# Nanobody design against Cas2

The target was the bacterial CRISPR-associated endoribonuclease Cas2.

Target sequence: MARRRHLIAYDIADERRLRRVVKVMESYGERLQYSVFLCDMSPGGLARWRSEILDVIDLSVDSVVVIDVGSPGQEDLTVIGAPRTLPRSGAMIV

Starting nanobody (numbered sequentially along the chain): QVQLVESGGGLVQPGGSLRLSCAASGSISSFELVGWYRQAPGEQRESVASMSRDGRTNYADSVKGRFTISRDNAKNTVALQMNSLKPEDTAVYYCHAASPGVGGLDSYWGQGTQVTVSS

A model of the two together, with the target as the first chain:
């Protein structure tokens, strides 16, 4: 299944929920900055991720933003300032 | 190294008010979460109030409407305004901050400040 790269940013108002969200995010992708991840997910992976996030966050208080940025490695990504570890481009494993 | 130092605790009568303050040695705006916990003798430490990086707040049910968390990024402080205090609010209050670390999320704690509510 083809994976799509997603830029995901979160803002969580409770320590227990935040810790759980971080654990989910680390299982699906790599951190770019505080509260920002890149996740390469198939449509099925995205659905599982969404279900896990919805089980954790408080919809009345917390916020999660998701942007599909296309095929892995095809995005125009520029890092300005201190170097960052970035996800590997393009690899697809089924 | 992150250091958090609480102030403003004390003895107060029921119905009174106190304002706690927490000074951080690092930039407080860089944490994903800041907040206040409390611990009464013989009890587990419990979350009282917390604030996300974007300023979203969460409160324990027992303090909603009476306590207000605020943050001053310019002064690098987090405050807890405590109104309508009850004997049940008696505890050591701890400033808390969280940021990414090895294995997920690292927590940082102050030394605590005693709040005593008694007639």
């Amino acid at each position: 299944m083809a994976r799509r790269r997603h830029l995901i940013a979160y803002d969580i108002a409770d320590e227990r929920r935040l810790r759980r969200v971080v654990k989910v995010m680390e299982s699906y992708g790599e951190r770019l900055q505080y509260s920002v991840f890149l996740c390469d997910m198939s449509p099925g992976g995205l659905a599982r991720w969404r279900s896990e996030i919805l089980d954790v966050i408080d919809l009345s208080v917390d916020s999660v933003v998701v942007i599909d940025v296309g095929s892995p490695g095809q995005e125009d990504l520029t890092v300005i300032g201190a170097p960052r570890t970035l996800p590997r481009s393009g690899a697809m494993i089924v | 190294q992150v250091q958090l130092v609480e102030s403003g605790g004390g003895l107060v009568q029921p119905g009174g008010s106190l304002r706690l303050s927490c000074a951080a040695s690092g930039s407080i705006s860089s944490f994903e979460l800041v907040g206040w916990y409390r611990q009464a003798p013989g009890e587990q430490r419990e979350s009282v109030a917390s604030m996300s990086r974007d300023g979203r707040t969460n409160y324990a049910d027992s303090v909603k409407g009476r306590f207000t968390i605020s943050r001053d990024n310019a002064k690098n402080t987090v405050a807890l305004q405590m109104n309508s205090l009850k004997p049940e609010d008696t505890a050591v209050y701890y400033c808390h901050a969280a940021s990414p670390g090895v294995g997920g999320l690292d927590s940082y704690w102050g030394q605590g400040t005693q709040v005593t509510v008694s007639s």

All structures and binding outcomes here were predicted by computer, not measured.

Round 1. Looked at p.Pro100Gly. Predicted call: reduced binding relative to the starting design. In the binder's CDR3, Pro100 had rested against target Arg31 and Tyr34, which glycine hardly reached. Binder Glu32 also lost its hydrogen bond to target Tyr10. Removing the ring probably cost both contact surface and loop rigidity. The starting sequence remained the working design.

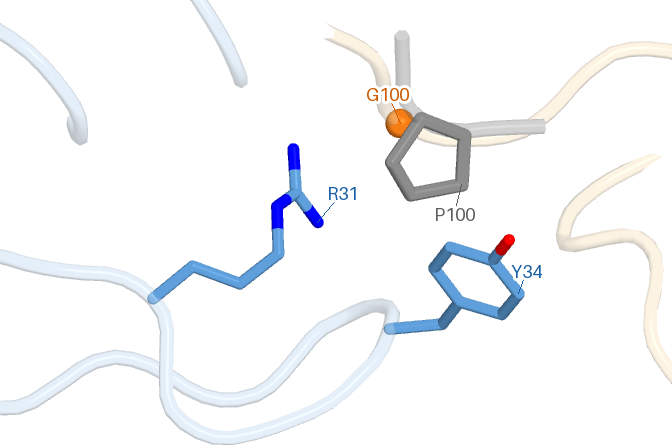
The p.Pro100Gly swap beside target Arg31 and Tyr34, with the old side chain in gray, the new one in orange and target residues in blue. In every panel, a dashed line is a polar contact in that particular model; the text counts only contacts that most of the models share.

Round 2. Assessed p.Gly104Ala + p.Leu105Val + p.Ser107Asn; the binder was predicted to fall far short of the working design. In CDR3, Leu105 had lain against target Leu18 and Arg19, and both its backbone and binder Ser107 had hydrogen-bonded to that arginine. Binder Gly104 had only grazed the target. The variant could not be placed reliably, so there were no new contacts to explain the loss.

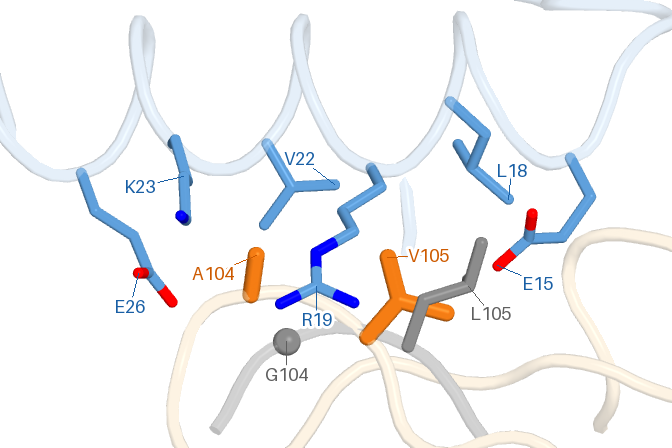
The p.Gly104Ala and p.Leu105Val swaps near target Glu15, Leu18, Arg19, Val22, Lys23 and Glu26.

Round 3. With p.Arg56Phe + p.Leu105Phe engineered in, the target was expected to find the binder a much looser partner. Arg56 in CDR2 had made a salt bridge to target Asp11 and a hydrogen bond to the backbone of target Val61. A phenylalanine side chain can supply neither. No dependable complex emerged, however, and the larger side chain at binder position 105 may have contributed too.

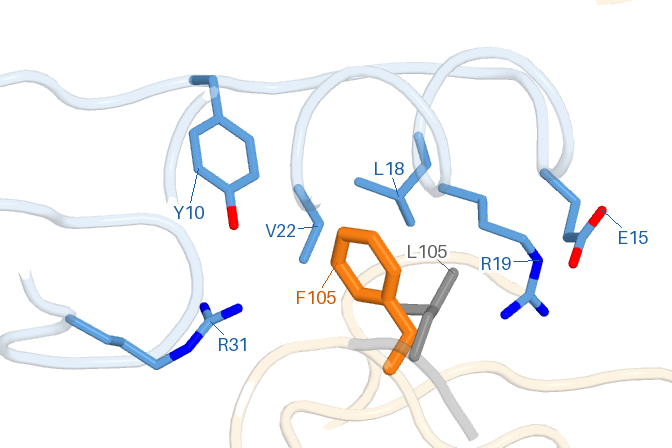
The p.Leu105Phe swap, overlaid on the earlier pose, with target Tyr10, Glu15, Leu18, Arg19, Val22 and Arg31.

Round 4. In the model, p.Glu32Ala + p.Leu33Ile + p.Asp54Glu seemed to diminish affinity sharply. Glu32 in CDR1 had hydrogen-bonded to target Tyr10 and Ser35 and paired with target Arg31; alanine merely touched target Tyr34. Binder Ile33 met the same residues as the leucine had. In CDR2, Glu54 kept a negative charge beside target Asp11 while losing the backbone hydrogen bond to it. Loss of the polar network at position 32 was a plausible cause, though not an isolated one.

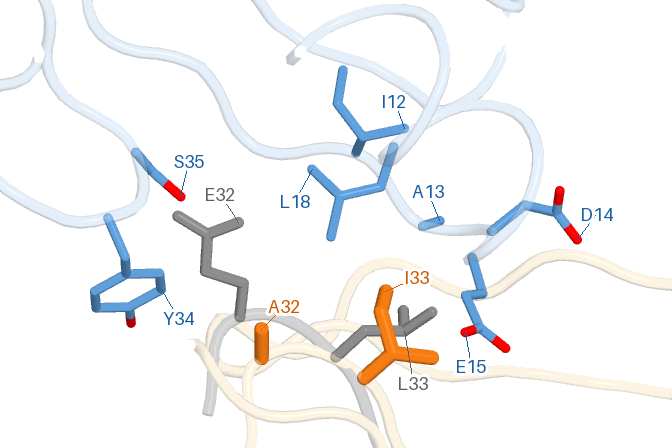
The p.Glu32Ala and p.Leu33Ile swaps with target Ile12 through Glu15, Leu18, Tyr34 and Ser35.

Round 5. Looked at p.Glu32Asp + p.Ser50Thr. Predicted call: greatly reduced binding. Both swaps were conservative, yet the model found no trustworthy binding arrangement. Aspartate may have been too short to reach target Tyr10, Arg31 and Ser35. Alternatively, threonine's extra methyl may have crowded the spot where Ser50 in CDR2 had hydrogen-bonded to the backbone of target Ala13.

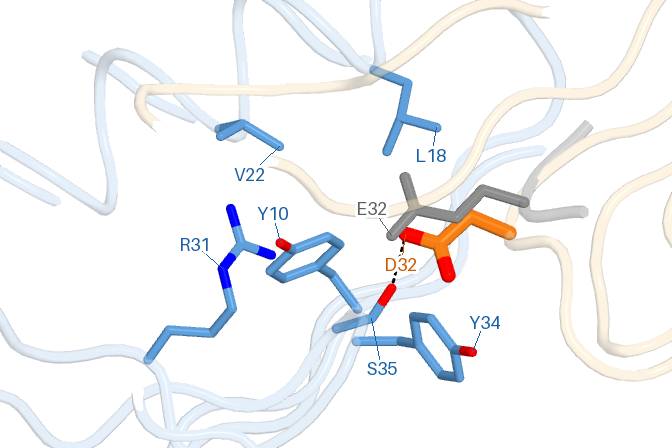
The p.Glu32Asp swap among target Tyr10, Leu18, Val22, Arg31, Tyr34 and Ser35.

Round 6. Assessed p.Leu33Val + p.Asp54Asn + p.Pro100Ala; the binder underperformed the working design in the prediction. Binder Leu33 had covered target Ala13, Asp14, Glu15 and Leu18, but the smaller valine reached only the last two. Binder Asn54 hydrogen-bonded to target Asp11 without the former charge repulsion, and Ala100 kept the proline's partners. Binder Arg53 lost its hydrogen bonds to target Asp11 and Tyr34. Together, the losses apparently outweighed any electrostatic relief.

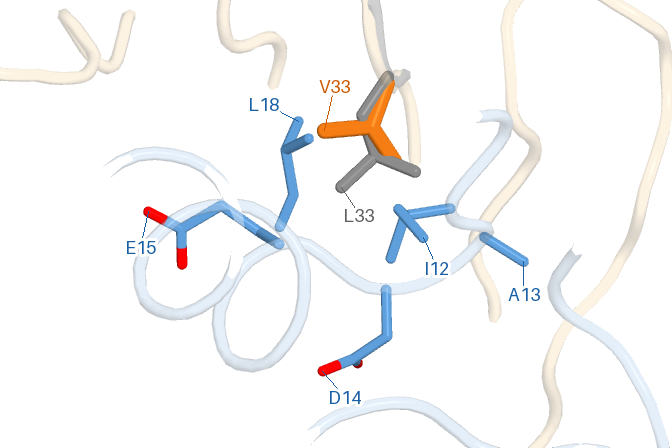
The p.Leu33Val swap beside target Ile12 through Glu15 and Leu18.

Round 7. Built with p.Ser30Ala + p.Glu32Leu + p.Leu105Val, the binder was predicted to be a far looser partner for the target. Ser30 in CDR1 had only brushed target Tyr34, so it had little direct contact to lose. The other swaps removed the binder's Glu32 carboxylate and shortened the side chain facing target Leu18 and Arg19. They were likelier causes, but the placement was too uncertain to tell.

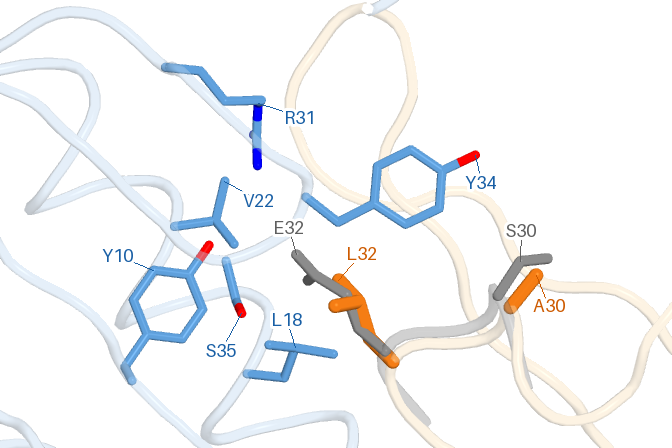
The p.Ser30Ala and p.Glu32Leu swaps with target Tyr10, Leu18, Val22, Arg31, Tyr34 and Ser35.

Round 8. The pair p.Ala98Leu + p.Leu105Asp seemed to enhance predicted affinity. Ala98 in CDR3 had made no consistent contact, whereas leucine reached target Glu15 and Arg19, whose side chains offer nonpolar stems beneath their charged tips. Binder Asp105 exchanged the old leucine's packing for a salt bridge to target Arg19, and framework Tyr37 gained a hydrogen bond to target Glu15. Packing combined with charge pairing probably suited this helix, though neither swap was tested alone. Both entered the working design.

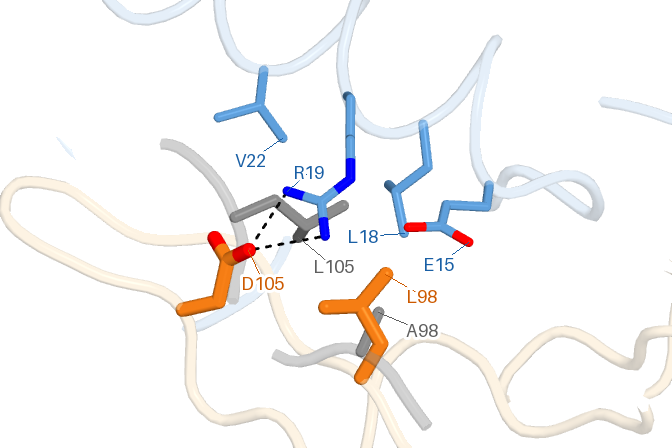
The p.Ala98Leu and p.Leu105Asp swaps beside target Glu15, Leu18, Arg19 and Val22.

Round 9. Looked at p.Leu33Ile + p.Pro100Gln + p.Asp106Glu. Predicted call: much weaker binding than the new working design. In that design, binder Pro100 sat against target Leu18 and Val22, Leu33 also touched target Leu18, and binder Asp106 hydrogen-bonded to target Tyr34. A polar glutamine may have suited the hydrophobic patch poorly, but without a credible complex the three swaps could not be told apart.

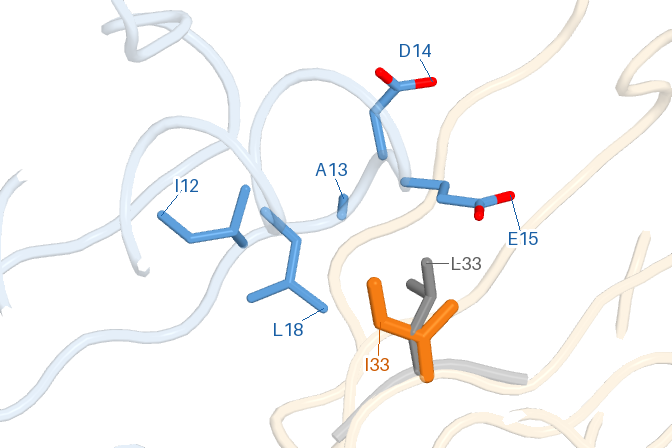
The p.Leu33Ile swap, overlaid on the earlier pose, with target Ile12 through Glu15 and Leu18.

Round 10. Assessed p.Arg53Ile + p.Val102Leu; the modelled binder underperformed the working design. Position 53 in CDR2 made only glancing contact before and after. In CDR3, Val102 had leaned on target Glu26, while leucine met target Arg31 instead. The salt bridge to target Arg19 passed from binder Asp105 to Asp106, which gave up its hydrogen bond to target Tyr34. This suggested an unfavorable rearrangement of the loop.

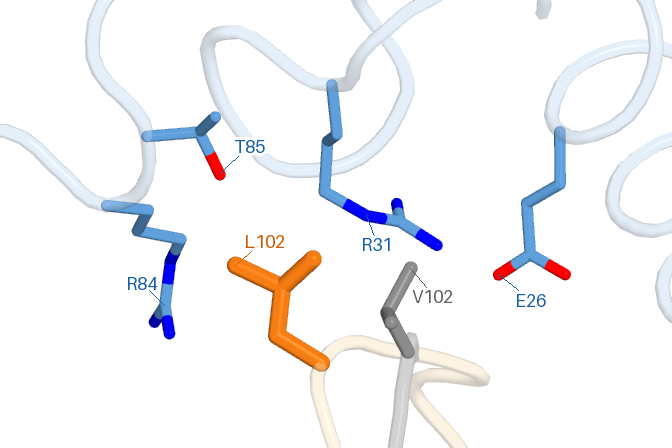
The p.Val102Leu swap near target Glu26, Arg31, Arg84 and Thr85.

Round 11. With p.Ser30Pro + p.Asn58Leu installed, the target was expected to hold the binder far more loosely. Asn58 in CDR2 had touched target Ala13 and Asp14 and hydrogen-bonded to the latter. Neither new residue kept a steady contact, the binder shifted, and its Asp105 lost the salt bridge to target Arg19. Either the missing amide or a proline constraining CDR1 could have caused the move.

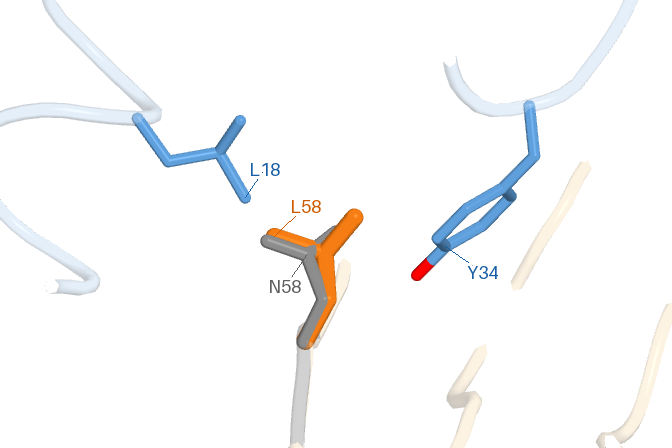
The p.Asn58Leu swap, with the old binder overlaid on the new pose, and target Leu18 and Tyr34.

Round 12. The combination p.Ser50Gly + p.Ser99Tyr + p.Asp105Ile seemed to diminish computed affinity greatly. Binder Gly50 lost the serine's hydrogen bond to the backbone of target Ala13, while Tyr99 in CDR3 touched target Tyr34 as serine had. Binder Ile105 reached target Val22 and made a backbone hydrogen bond to target Arg19, but gave up the salt bridge. The added nonpolar contact apparently did not repay the lost polar ones.

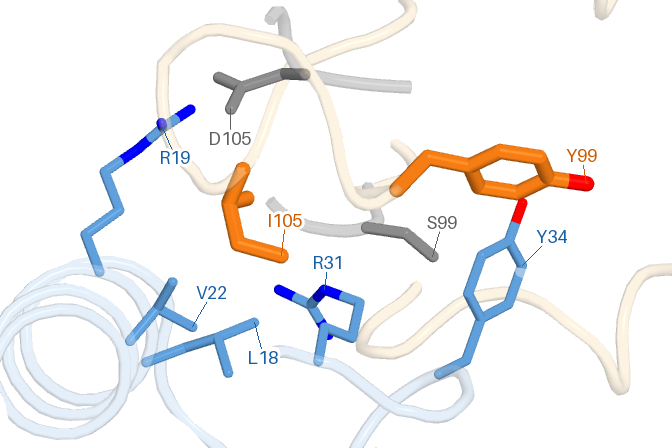
The p.Ser99Tyr and p.Asp105Ile swaps with target Leu18, Arg19, Val22, Arg31 and Tyr34.

Round 13. Looked at p.Leu98Glu + p.Pro100Val. Predicted call: severely reduced binding. Both CDR3 residues had faced the target helix, Leu98 against target Glu15 and Arg19, and Pro100 against target Leu18 and Val22. The variant settled into no convincing position. Repulsion between the new glutamate and target Glu15 was one possibility, but this round alone could not separate the swaps.

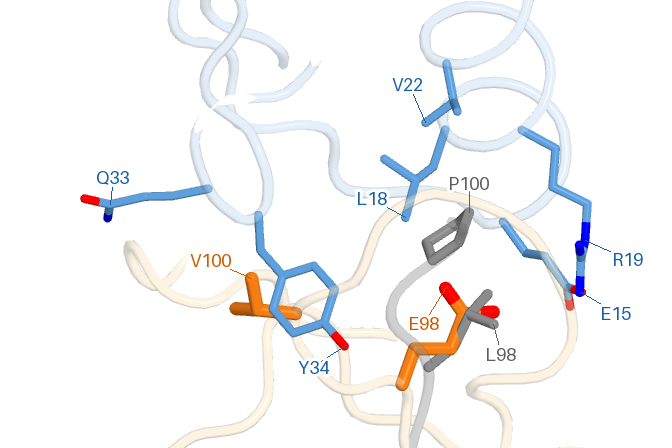
The p.Leu98Glu and p.Pro100Val swaps, overlaid on the earlier pose, with target Glu15, Leu18, Arg19, Val22, Gln33 and Tyr34.

Round 14. Assessed p.Pro100Val alone; the binder was predicted to outperform the working design. Valine kept the contacts with target Leu18 and Val22 and the backbone hydrogen bond to target Arg31, and it also reached target Arg19. Its compact, branched side chain probably fitted the patch better than proline. Binder Asn58 gained a hydrogen bond to target Arg17. The swap was carried forward, and it pointed to p.Leu98Glu as the damaging change in round 13.

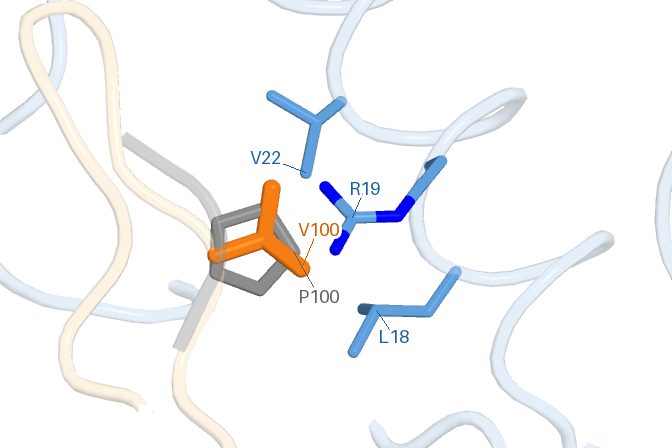
The p.Pro100Val swap beside target Leu18, Arg19 and Val22.

Round 15. Once p.Ser52Tyr + p.Arg56Lys + p.Val102Phe was engineered in, the predicted partnership with the target was far looser. Binder Ser52 and Arg56 had both bonded to target Asp11, while Val102 in CDR3 had only skimmed target Glu26 and Arg31. Tyrosine may have been too bulky, and lysine keeps arginine's charge but not its hydrogen-bonding geometry. No reliable structure was available to check either idea or the phenylalanine's effect.

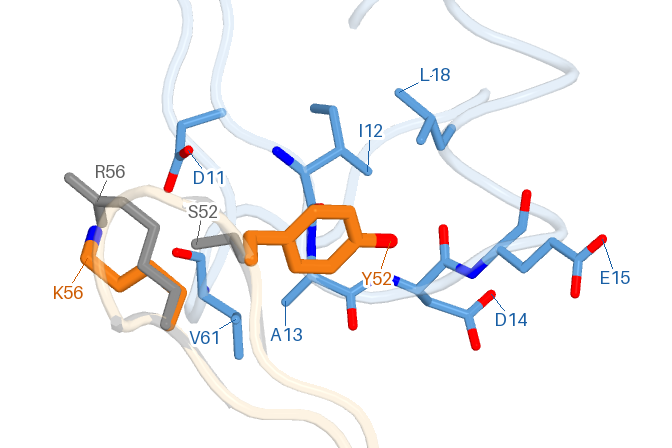
The p.Ser52Tyr and p.Arg56Lys swaps, overlaid on the earlier pose, with target Asp11 through Glu15, Leu18 and Val61.

Round 16. The set p.Asp54Thr + p.Val102Ser + p.Ser107Glu seemed to enhance modelled affinity. Binder Thr54 hydrogen-bonded to target Asp11 without aspartate's repelling charge. Binder Ser102 turned a marginal contact into hydrogen bonds with target Glu26 and Arg31, and it touched target Arg88. Binder Ser107 no longer had a steady partner, whereas glutamate formed a salt bridge to target Arg19, despite lying near target Glu15. Better polar matching probably explained the gain, though no single swap could be credited. All three were kept.

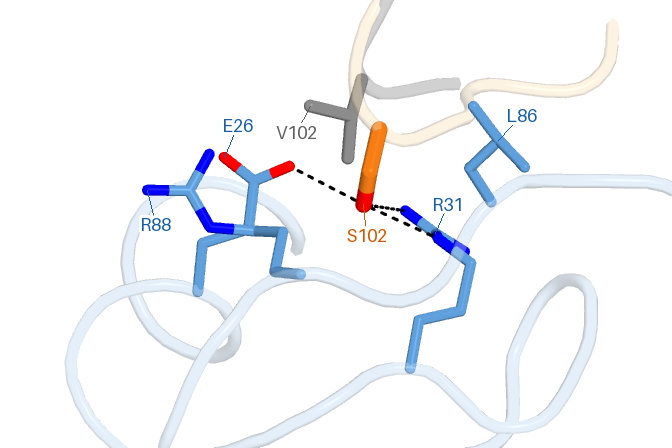
The p.Val102Ser swap among target Glu26, Arg31, Leu86 and Arg88.

The best design overall came from round 16 and carried p.Asp54Thr + p.Ala98Leu + p.Pro100Val + p.Val102Ser + p.Leu105Asp + p.Ser107Glu. It was predicted to bind far better than the start, and its interface was modelled with confidence.

Final sequence: QVQLVESGGGLVQPGGSLRLSCAASGSISSFELVGWYRQAPGEQRESVASMSRTGRTNYADSVKGRFTISRDNAKNTVALQMNSLKPEDTAVYYCHALSVGSGGDDEYWGQGTQVTVSS

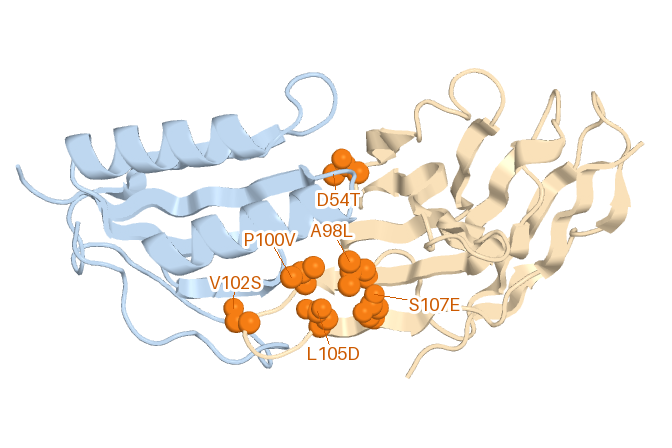
The whole final complex, with the target in pale blue, the binder in pale orange and side chains that differ from the start as orange spheres.

In CDR1 and CDR2, the predictions favored mostly polar side chains of the right length. Target Asp11 was best served by small, neutral hydrogen-bonding residues at binder positions 52 and 54 and an arginine at 56. Binder Ser50 bonded to the backbone of target Ala13, and binder Asn58 to target Arg17. Binder Glu32 held target Ser35, while the neighboring Leu33 covered target Ala13 through Glu15.

In CDR3, the predictions favored a small hydrophobic center with polar edges. Binder Leu98 and Val100 lay along the target helix from Glu15 to Val22, acids at binder positions 105 and 107 paired with target Arg19, and a serine at 102 bridged target Glu26 and Arg31. Framework Tyr37 added a hydrogen bond to target Glu15.

The predictions most clearly disfavored glycine at binder position 100 and glutamate at 98. Designs also fared poorly when they replaced binder Glu32 or Ser50, or put bulky or nonpolar residues in place of Ser52, Arg56, Asn58 or Asp105. Those swaps always came in combination, so their individual costs remained uncertain.